User: The target is ferredoxin from a Planctomycetota bacterium: MNAHAGADAVAGWRVIASLAENPPMTISTAWIDEGCIGCGACATVCPQVFVLPMSDAEIAGSARADGLTGTNREQRSALHAHIVAECGDEIEEAAAGCPVDVIRLVA

The starting nanobody is: QVQLVESGGGLVQAGGSLRLSCAASGIILSDAFNGWYRQAPGKERELVAGINARGGRTYYADSVKGRFTISRDNAKNTVYLQMNSLKPEDTAVYYCAAFDIGEGGSSYWGQGTQVTVSS

In silico complex, binder last:
């Protein structure tokens, strides 16, 4: 639950990972690999981004620049900046809590 | 008010069996994902078995496949974990969880029941 200052204050967060805790990640996109079990844990943590419209988890179109709902595995559409700003910690928590580790995040 | 109450834990010899129960009130378990998680001291909580809403699709962690069986009795609003061929490595606090995937997402957890497997 400890959200901390992001590394983006300098050139690229990827080169600044020196905090005692992992530095906050500025997420650019998320997608879901094969293997979702339909548990919904991600949606309980971050319902603005993760939804289960059929039975398995998908990335909500309202959170994506391309407006499409789905796994985003092929499209890799960016998440809206305001979604990342408001929900970045929850998105990371959802990925970390996935019991089958199929939620992918990229800066 | 949602309440999940686990029972059936205890001390058992290796190779033995236990059946955990999780009785729910305030939520209809067949409308939610139901999971059994466990946590040993110093370790992260892990999902060991799950049964999803509606279709009853099940999941088992590799470490328990073939030994544990999850089931749900909708009339009693209760989910079970049958644990056979128990090993000392199965020693943990076992938690019942229900994840409501319908609207806005909500997670509910029981207080846990201790399972201790002696060699």
């Amino acid at each position: 639950m400890n959200a901390h200052a992001g590394a983006d204050a300098v050139a690229g967060w990827r080169v600044i990972a020196s905090l005692a805790e992992n530095p906050p990640m500025t997420i650019s996109t998320a997608w879901i690999d094969e293997g979702c079990i339909g548990c919904g844990a991600c949606a309980t943590v971050c319902p603005q981004v993760f939804v289960l419209p059929m039975s398995d988890a998908e990335i909500a179109g309202s959170a994506r620049a391309d407006g499409l709902t789905g796994t985003n595995r092929e499209q890799r559409s960016a998440l809206h900046a305001h979604i990342v700003a408001e929900c970045g910690d929850e998105i990371e928590e959802a990925a970390a809590g996935c019991p089958v580790d199929v939620i992918r995040l990229v800066a | 008010q949602v309440q999940l109450v686990e029972s059936g834990g205890g001390l058992v010899q290796a190779g033995g069996s236990l059946r955990l129960s999780c009785a729910a009130s305030g939520i209809i378990l067949s409308d939610a994902f139901n999971g059994w998680y466990r946590q040993a001291p110093g370790k992260e909580r892990e999902l060991v078995a799950g049964i999803n809403a509606r279709g009853g699709r099940t999941y088992y962690a590799d470490s328990v496949k073939g030994r544990f069986t999850i089931s749900r009795d909708n009339a009693k609003n209760t989910v079970y974990l049958q644990m056979n061929s128990l090993k000392p490595e199965d020693t943990a606090v076992y938690y019942c969880a229900a994840f409501d995937i319908g609207e806005g997402g909500s997670s509910y957890w029981g207080q846990g029941t201790q399972v201790t497997v002696s060699s």

All structures and binding changes here are computed predictions, unconfirmed by measurement.

The first variant swaps the binder's phenylalanine 33 to glutamate, arginine 57 to leucine and serine 106 to arginine. Phe33 rests against target Ile37 and Cys39, Arg57 hydrogen-bonds to the target's Ile37 backbone and pairs with its Asp56, and Ser106 grazes target Thr44. Would the binder hold on more firmly?

Reply: No, far less firmly in the prediction, so the start remains the working design. No reliable pose emerges. Losing a hydrophobic contact and a salt bridge together is a plausible cause.

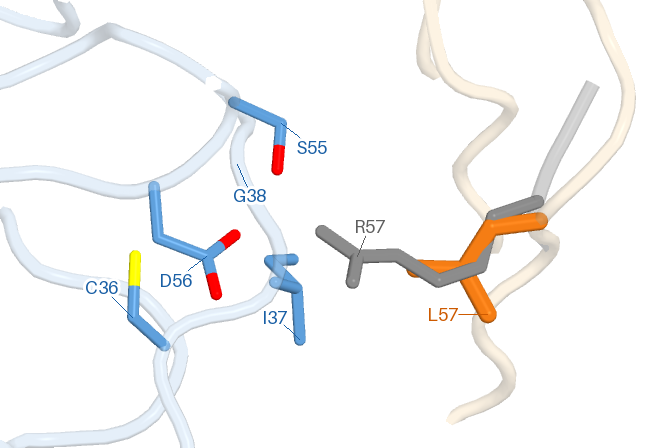
Arginine 57 to leucine is overlaid on the earlier pose near target Ile37 and Asp56, with the old side chain gray, the new orange and target residues blue. Here and below, any dashes link polar atoms that lie close in one sampled model; some don't hold up in repeat predictions, and the text doesn't count them.

User: Binder Gly105 brushes target Ala43 and Thr44. Does glycine 105 to tyrosine compromise recognition?

Reply: No, predicted recognition improves, and this becomes the working design. Tyr105 lies against target Ala43, Thr44 and Val51 and hydrogen-bonds to the backbone of target Leu52. Its ring probably covers surface that glycine leaves exposed.

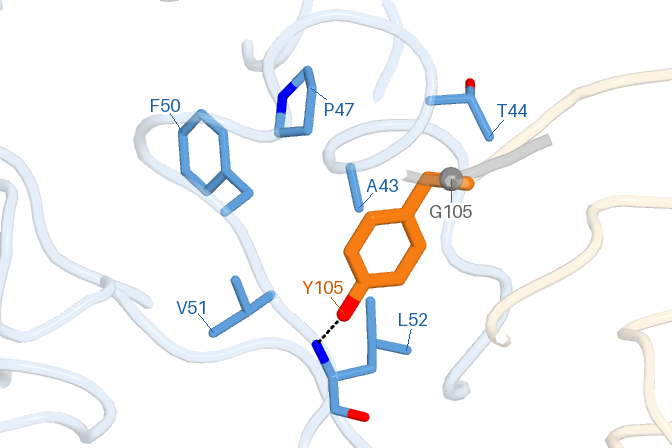
Glycine 105 to tyrosine is shown with target Ala43, Thr44, Val51 and Leu52.

User: Next, phenylalanine 33, phenylalanine 99 and serine 107 all go to leucine. On the target, Phe33 meets Ile37 and Cys39, Phe99 meets Cys39 and Ala41, and Ser107 meets Thr44. Does this outperform the working design?

Reply: It is predicted to underperform badly, with no dependable placement. Leucine is hydrophobic too, but may not reproduce the fit of flat rings around target Cys39.

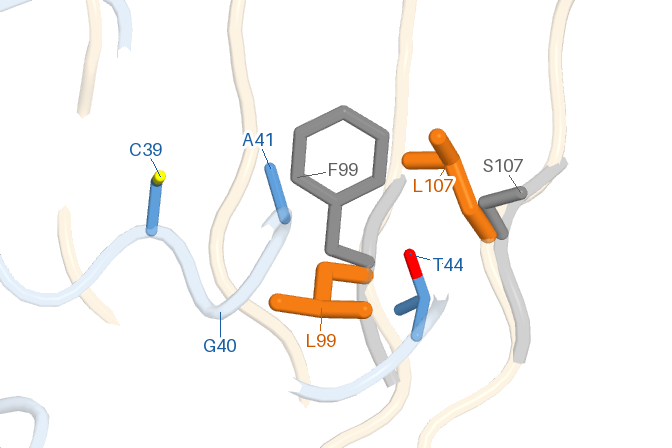
Serine 107 and phenylalanine 99 to leucine are overlaid on the earlier pose near target Cys39, Ala41 and Thr44.

User: Binder Ile101 skims target Cys39, Gly40 and Leu52, while Tyr105 covers the target's Ala43 patch. Do isoleucine 101 to leucine and tyrosine 105 to glutamine push affinity up or down?

Reply: Predicted affinity goes sharply down. The new contacts are uncertain, and either the altered branching or the missing ring could be responsible.

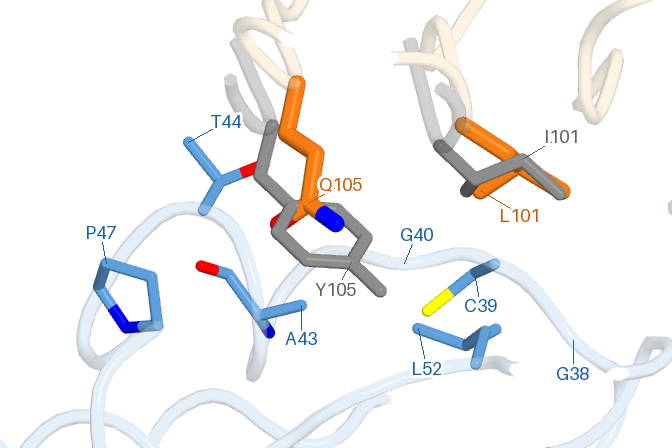
Tyrosine 105 to glutamine and isoleucine 101 to leucine appear with target Gly40, Ala43 and Leu52.

User: Take glycine 104 to tyrosine, tyrosine 105 to glycine and serine 106 to threonine. Gly104 has no lasting contact, Tyr105 spans target Ala43, Thr44, Val51 and Leu52, and Ser106 grazes that Thr44. Is binding stronger or weaker?

Reply: Much weaker, as modelled, and the pose is unresolved. A tyrosine one position earlier apparently cannot substitute here, and replacing Gly104 may restrict the CDR3 loop.

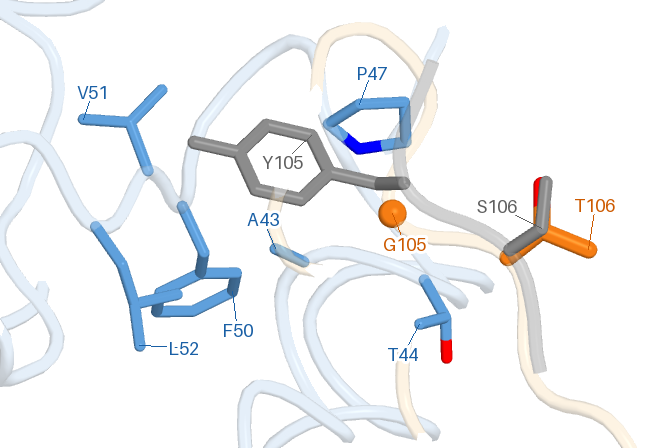
Tyrosine 105 to glycine and serine 106 to threonine are overlaid on the earlier pose near target Ala43 and Thr44.

User: Binder Phe99 sits against target Cys39 and Ala41, and Tyr105 bonds to target Leu52. What is the net effect of phenylalanine 99 to tyrosine with tyrosine 105 to tryptophan?

Reply: A large net loss in computed binding, without a trustworthy pose. Both swaps stay aromatic, so size or the placement of polar atoms may matter.

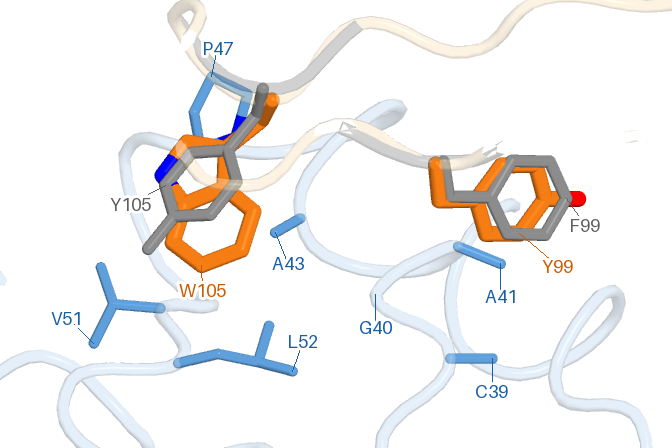
Tyrosine 105 to tryptophan and phenylalanine 99 to tyrosine are overlaid on the earlier pose near target Cys39, Ala41 and Leu52.

User: Binder Phe33 and Tyr59 share target Ile37, and reach its Cys39 and Val100 respectively. Would phenylalanine 33 to isoleucine with tyrosine 59 to phenylalanine give a firmer hold?

Reply: No, a far looser one is expected. The binder cannot be placed with confidence; the lost ring at 33, the lost hydroxyl at 59 or both could explain it.

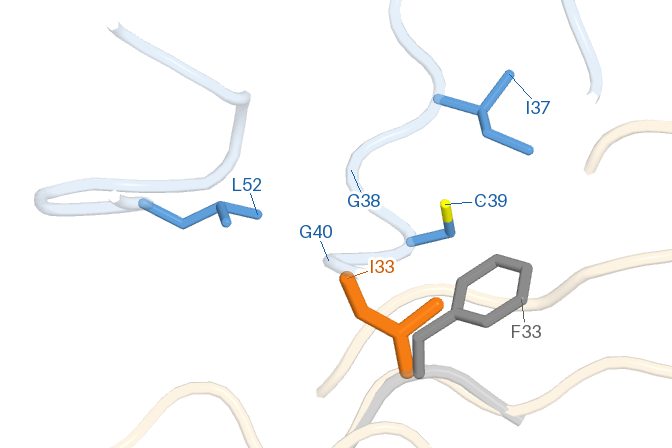
Phenylalanine 33 to isoleucine is overlaid on the earlier pose near target Ile37 and Cys39.

User: Binder Tyr105 and Ser106 both meet target Thr44, the serine only lightly. Do tyrosine 105 to glycine and serine 106 to glutamate compromise recognition?

Reply: Yes, predicted recognition suffers severely, and no clear pose remains. Removing the ring while adding a charge beside a largely uncharged patch may be costly.

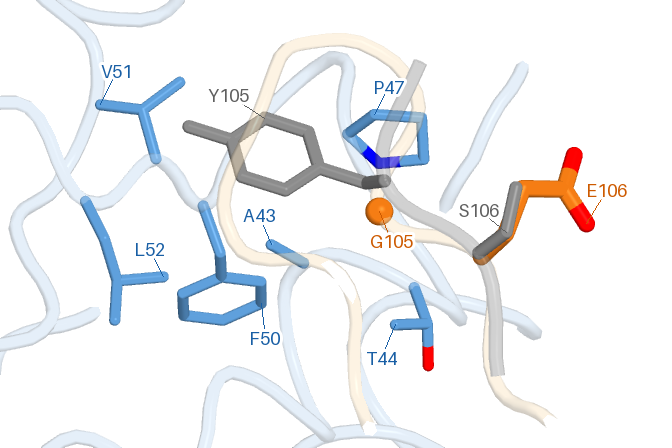
Tyrosine 105 to glycine and serine 106 to glutamate are overlaid on the earlier pose near target Ala43 and Thr44.

User: Phenylalanine 33 to leucine and tyrosine 59 to arginine replace both rings touching target Ile37. Is it correct that this variant outperforms the working design?

Reply: Incorrect; it is predicted to fall far short. Its contacts are unresolved, but charged arginine seems a poor partner for the target's nonpolar Ile37 and Val100, and the leucine may contribute.

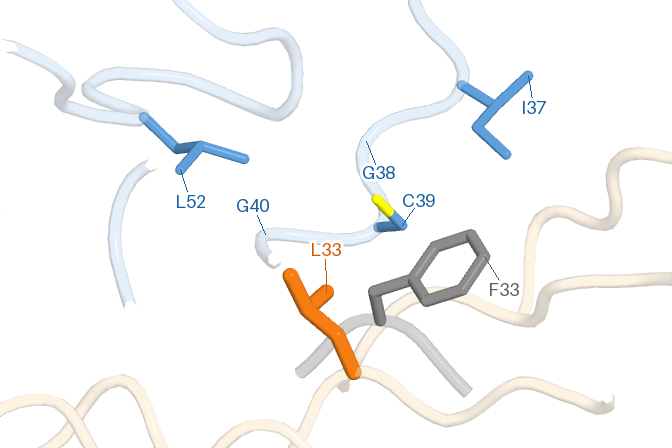
Phenylalanine 33 to leucine is shown with target Ile37 and Cys39.

User: Consider phenylalanine 33 to serine, phenylalanine 99 to isoleucine and serine 107 to phenylalanine. The old rings flank target Cys39, and Ser107 touches target Thr44. Does affinity move up or down?

Reply: Far down, by prediction, with no credible placement. A new ring at 107 presumably cannot make up for removing two around that cysteine, and may itself crowd the target.

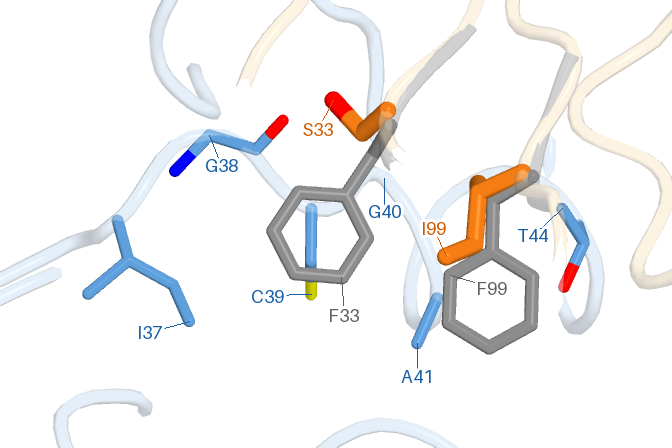
Phenylalanine 33 to serine and phenylalanine 99 to isoleucine are overlaid on the earlier pose near target Ile37, Cys39 and Ala41.

User: Binder Arg57, in CDR2, engages the target's Ile37 backbone and Asp56. With arginine 57 to histidine alone, is binding stronger or weaker?

Reply: Predicted binding is much weaker, and the pose becomes uncertain. This single swap shows that the position matters. Histidine is shorter and mostly neutral, so it probably cannot maintain the salt bridge and backbone hydrogen bond.

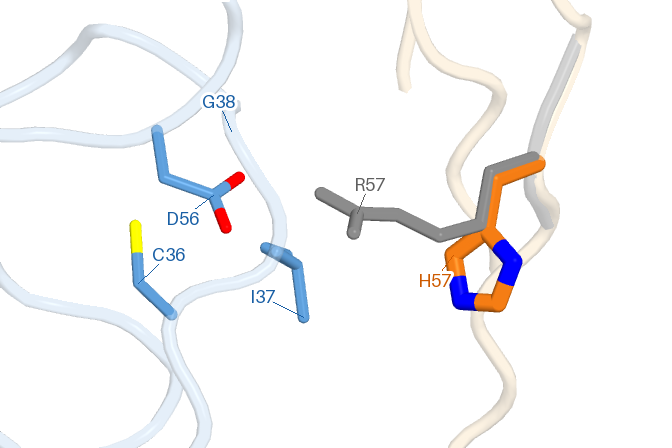
Arginine 57 to histidine is overlaid on the earlier pose near target Ile37 and Asp56.

User: Binder Asp100 has no stable contact, Ile101 skims target Cys39, Gly40 and Leu52, and Ser106 grazes target Thr44. What is the net effect of aspartate 100 to tyrosine, isoleucine 101 to valine and serine 106 to glycine?

Reply: A net gain in predicted binding, so all three join Tyr105 in the working design. Val101 settles against target Gly40, while Tyr100 and Gly106 brush target Thr44. Binder Asn52 gains a hydrogen bond to the target's Ile37 backbone, although Tyr105 loses target Val51 and Leu52. The smaller valine may let CDR3 seat differently, but no swap can be credited alone.

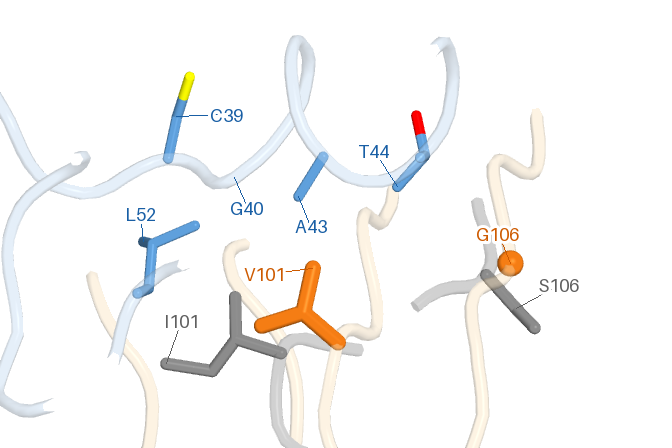
Isoleucine 101 to valine and serine 106 to glycine appear with target Gly40 and Thr44.

User: Asparagine 52 to methionine, tyrosine 100 to leucine and valine 101 to alanine alter those contacts with target Ile37, Thr44 and Gly40 respectively. Would the binder grip more firmly?

Reply: No, the modelled grip is far weaker, with no convincing pose. Methionine lacks asparagine's hydrogen-bonding amide, and alanine may be too short to reach the target.

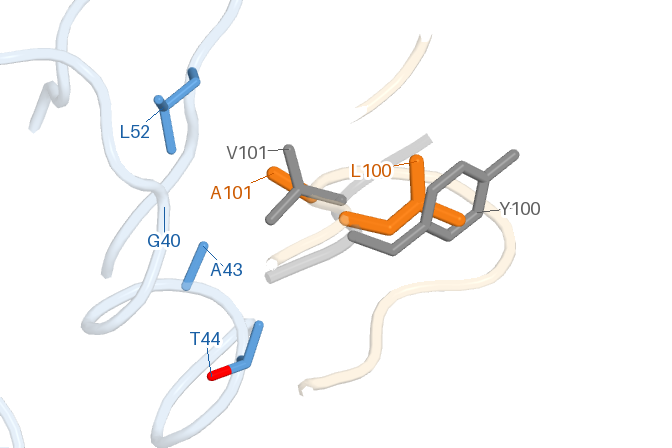
Valine 101 to alanine and tyrosine 100 to leucine appear with target Gly40 and Thr44.

User: Binder Phe99 contacts target Cys39 and Ala41. Does phenylalanine 99 to tyrosine, by itself, compromise recognition?

Reply: Yes, predicted recognition worsens, so Phe99 stays. Tyr99 keeps both contacts, and binder Arg54 and Tyr105 gain hydrogen bonds to the backbones of target Met54 and Leu52. However, Asn52 loses target Ile37 and Val101 loses target Gly40. The added hydroxyl may shift the binder away from more useful contacts.

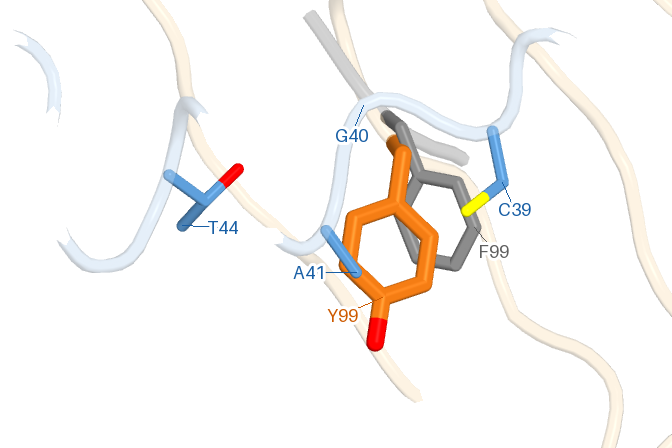
Phenylalanine 99 to tyrosine is shown with target Cys39 and Ala41.

User: Binder Asp31, in CDR1, has no persistent contact, and Tyr105 now rests on target Ala43, Thr44 and Pro47. Is it correct that aspartate 31 to leucine with tyrosine 105 to glycine outperforms the working design?

Reply: Correct; it is predicted to bind better and becomes the working design. Neither new residue touches the target steadily, so their own contacts don't explain the gain. Elsewhere, Val101 adds target Ala43 and Ser107 hydrogen-bonds to target Thr44. Earlier variants removing Tyr105 fare badly, so the ring's value probably depends on the surrounding sequence.

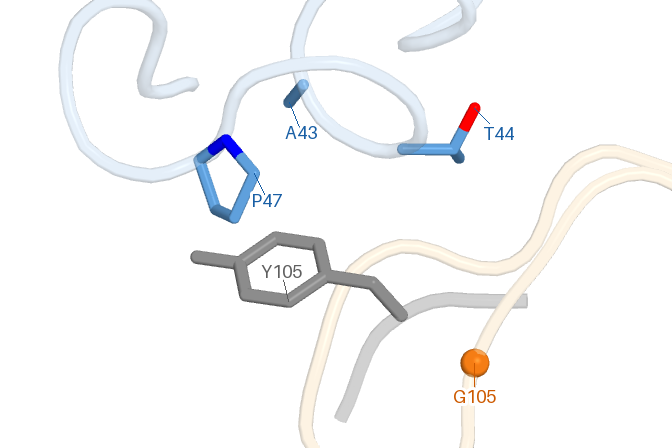
Tyrosine 105 to glycine is shown with target Ala43, Thr44 and Pro47.

User: Binder Asn52 bonds to the target's Ile37 backbone, while Tyr100 and Gly106 graze its Thr44. Do asparagine 52 to leucine, tyrosine 100 to valine and glycine 106 to glutamine push affinity up or down?

Reply: Computed affinity drops steeply, and the working design stands. The pose is unreliable, but leucine cannot form a side-chain hydrogen bond, and glutamine may crowd the loop.

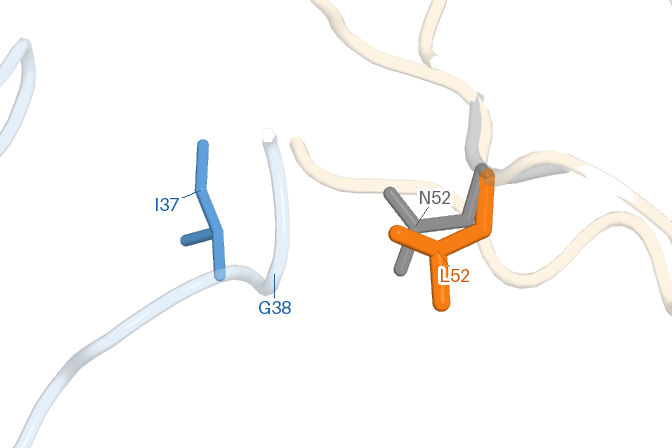
Asparagine 52 to leucine is overlaid on the earlier pose near target Ile37 and Gly38.

User: Which design is best overall, and what does this target want?

Reply: The best carries aspartate 31 to leucine, aspartate 100 to tyrosine, isoleucine 101 to valine and serine 106 to glycine. It is predicted to bind far better than the start, with moderate confidence in its interface.

Its sequence is: QVQLVESGGGLVQAGGSLRLSCAASGIILSLAFNGWYRQAPGKERELVAGINARGGRTYYADSVKGRFTISRDNAKNTVYLQMNSLKPEDTAVYYCAAFYVGEGGGSYWGQGTQVTVSS

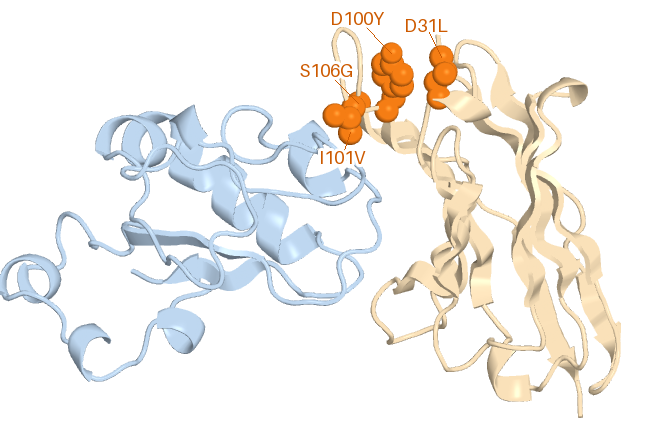
The whole complex shows the target in pale blue and the binder in pale orange, with side chains that differ from the start as orange spheres.

The predictions favor hydrophobic cover for the target's loops: binder Phe33 on target Ile37 and Cys39, Tyr59 on target Ile37 and Val100, Phe99 on target Cys39 and neighboring helical Ala41, and framework Leu47 on target Pro99. They also favor polar anchors, with binder Asn52 and Arg57 bonding to the target's Ile37 backbone and the long, positive arginine reaching its Asp56. Compact side chains appear to suit the helix region, with Val101 against target Gly40 and Ala43 and Ser107 bonding to target Thr44. A ring at binder position 105 helps in one setting and is dispensable in another.

The clearest things to avoid in the binder are histidine at 57 and tyrosine at 99, each predicted to weaken binding on its own. Replacing Phe33, Asn52 or Tyr59, or enlarging Ser107, also looks unfavorable, though that evidence comes only from combined swaps.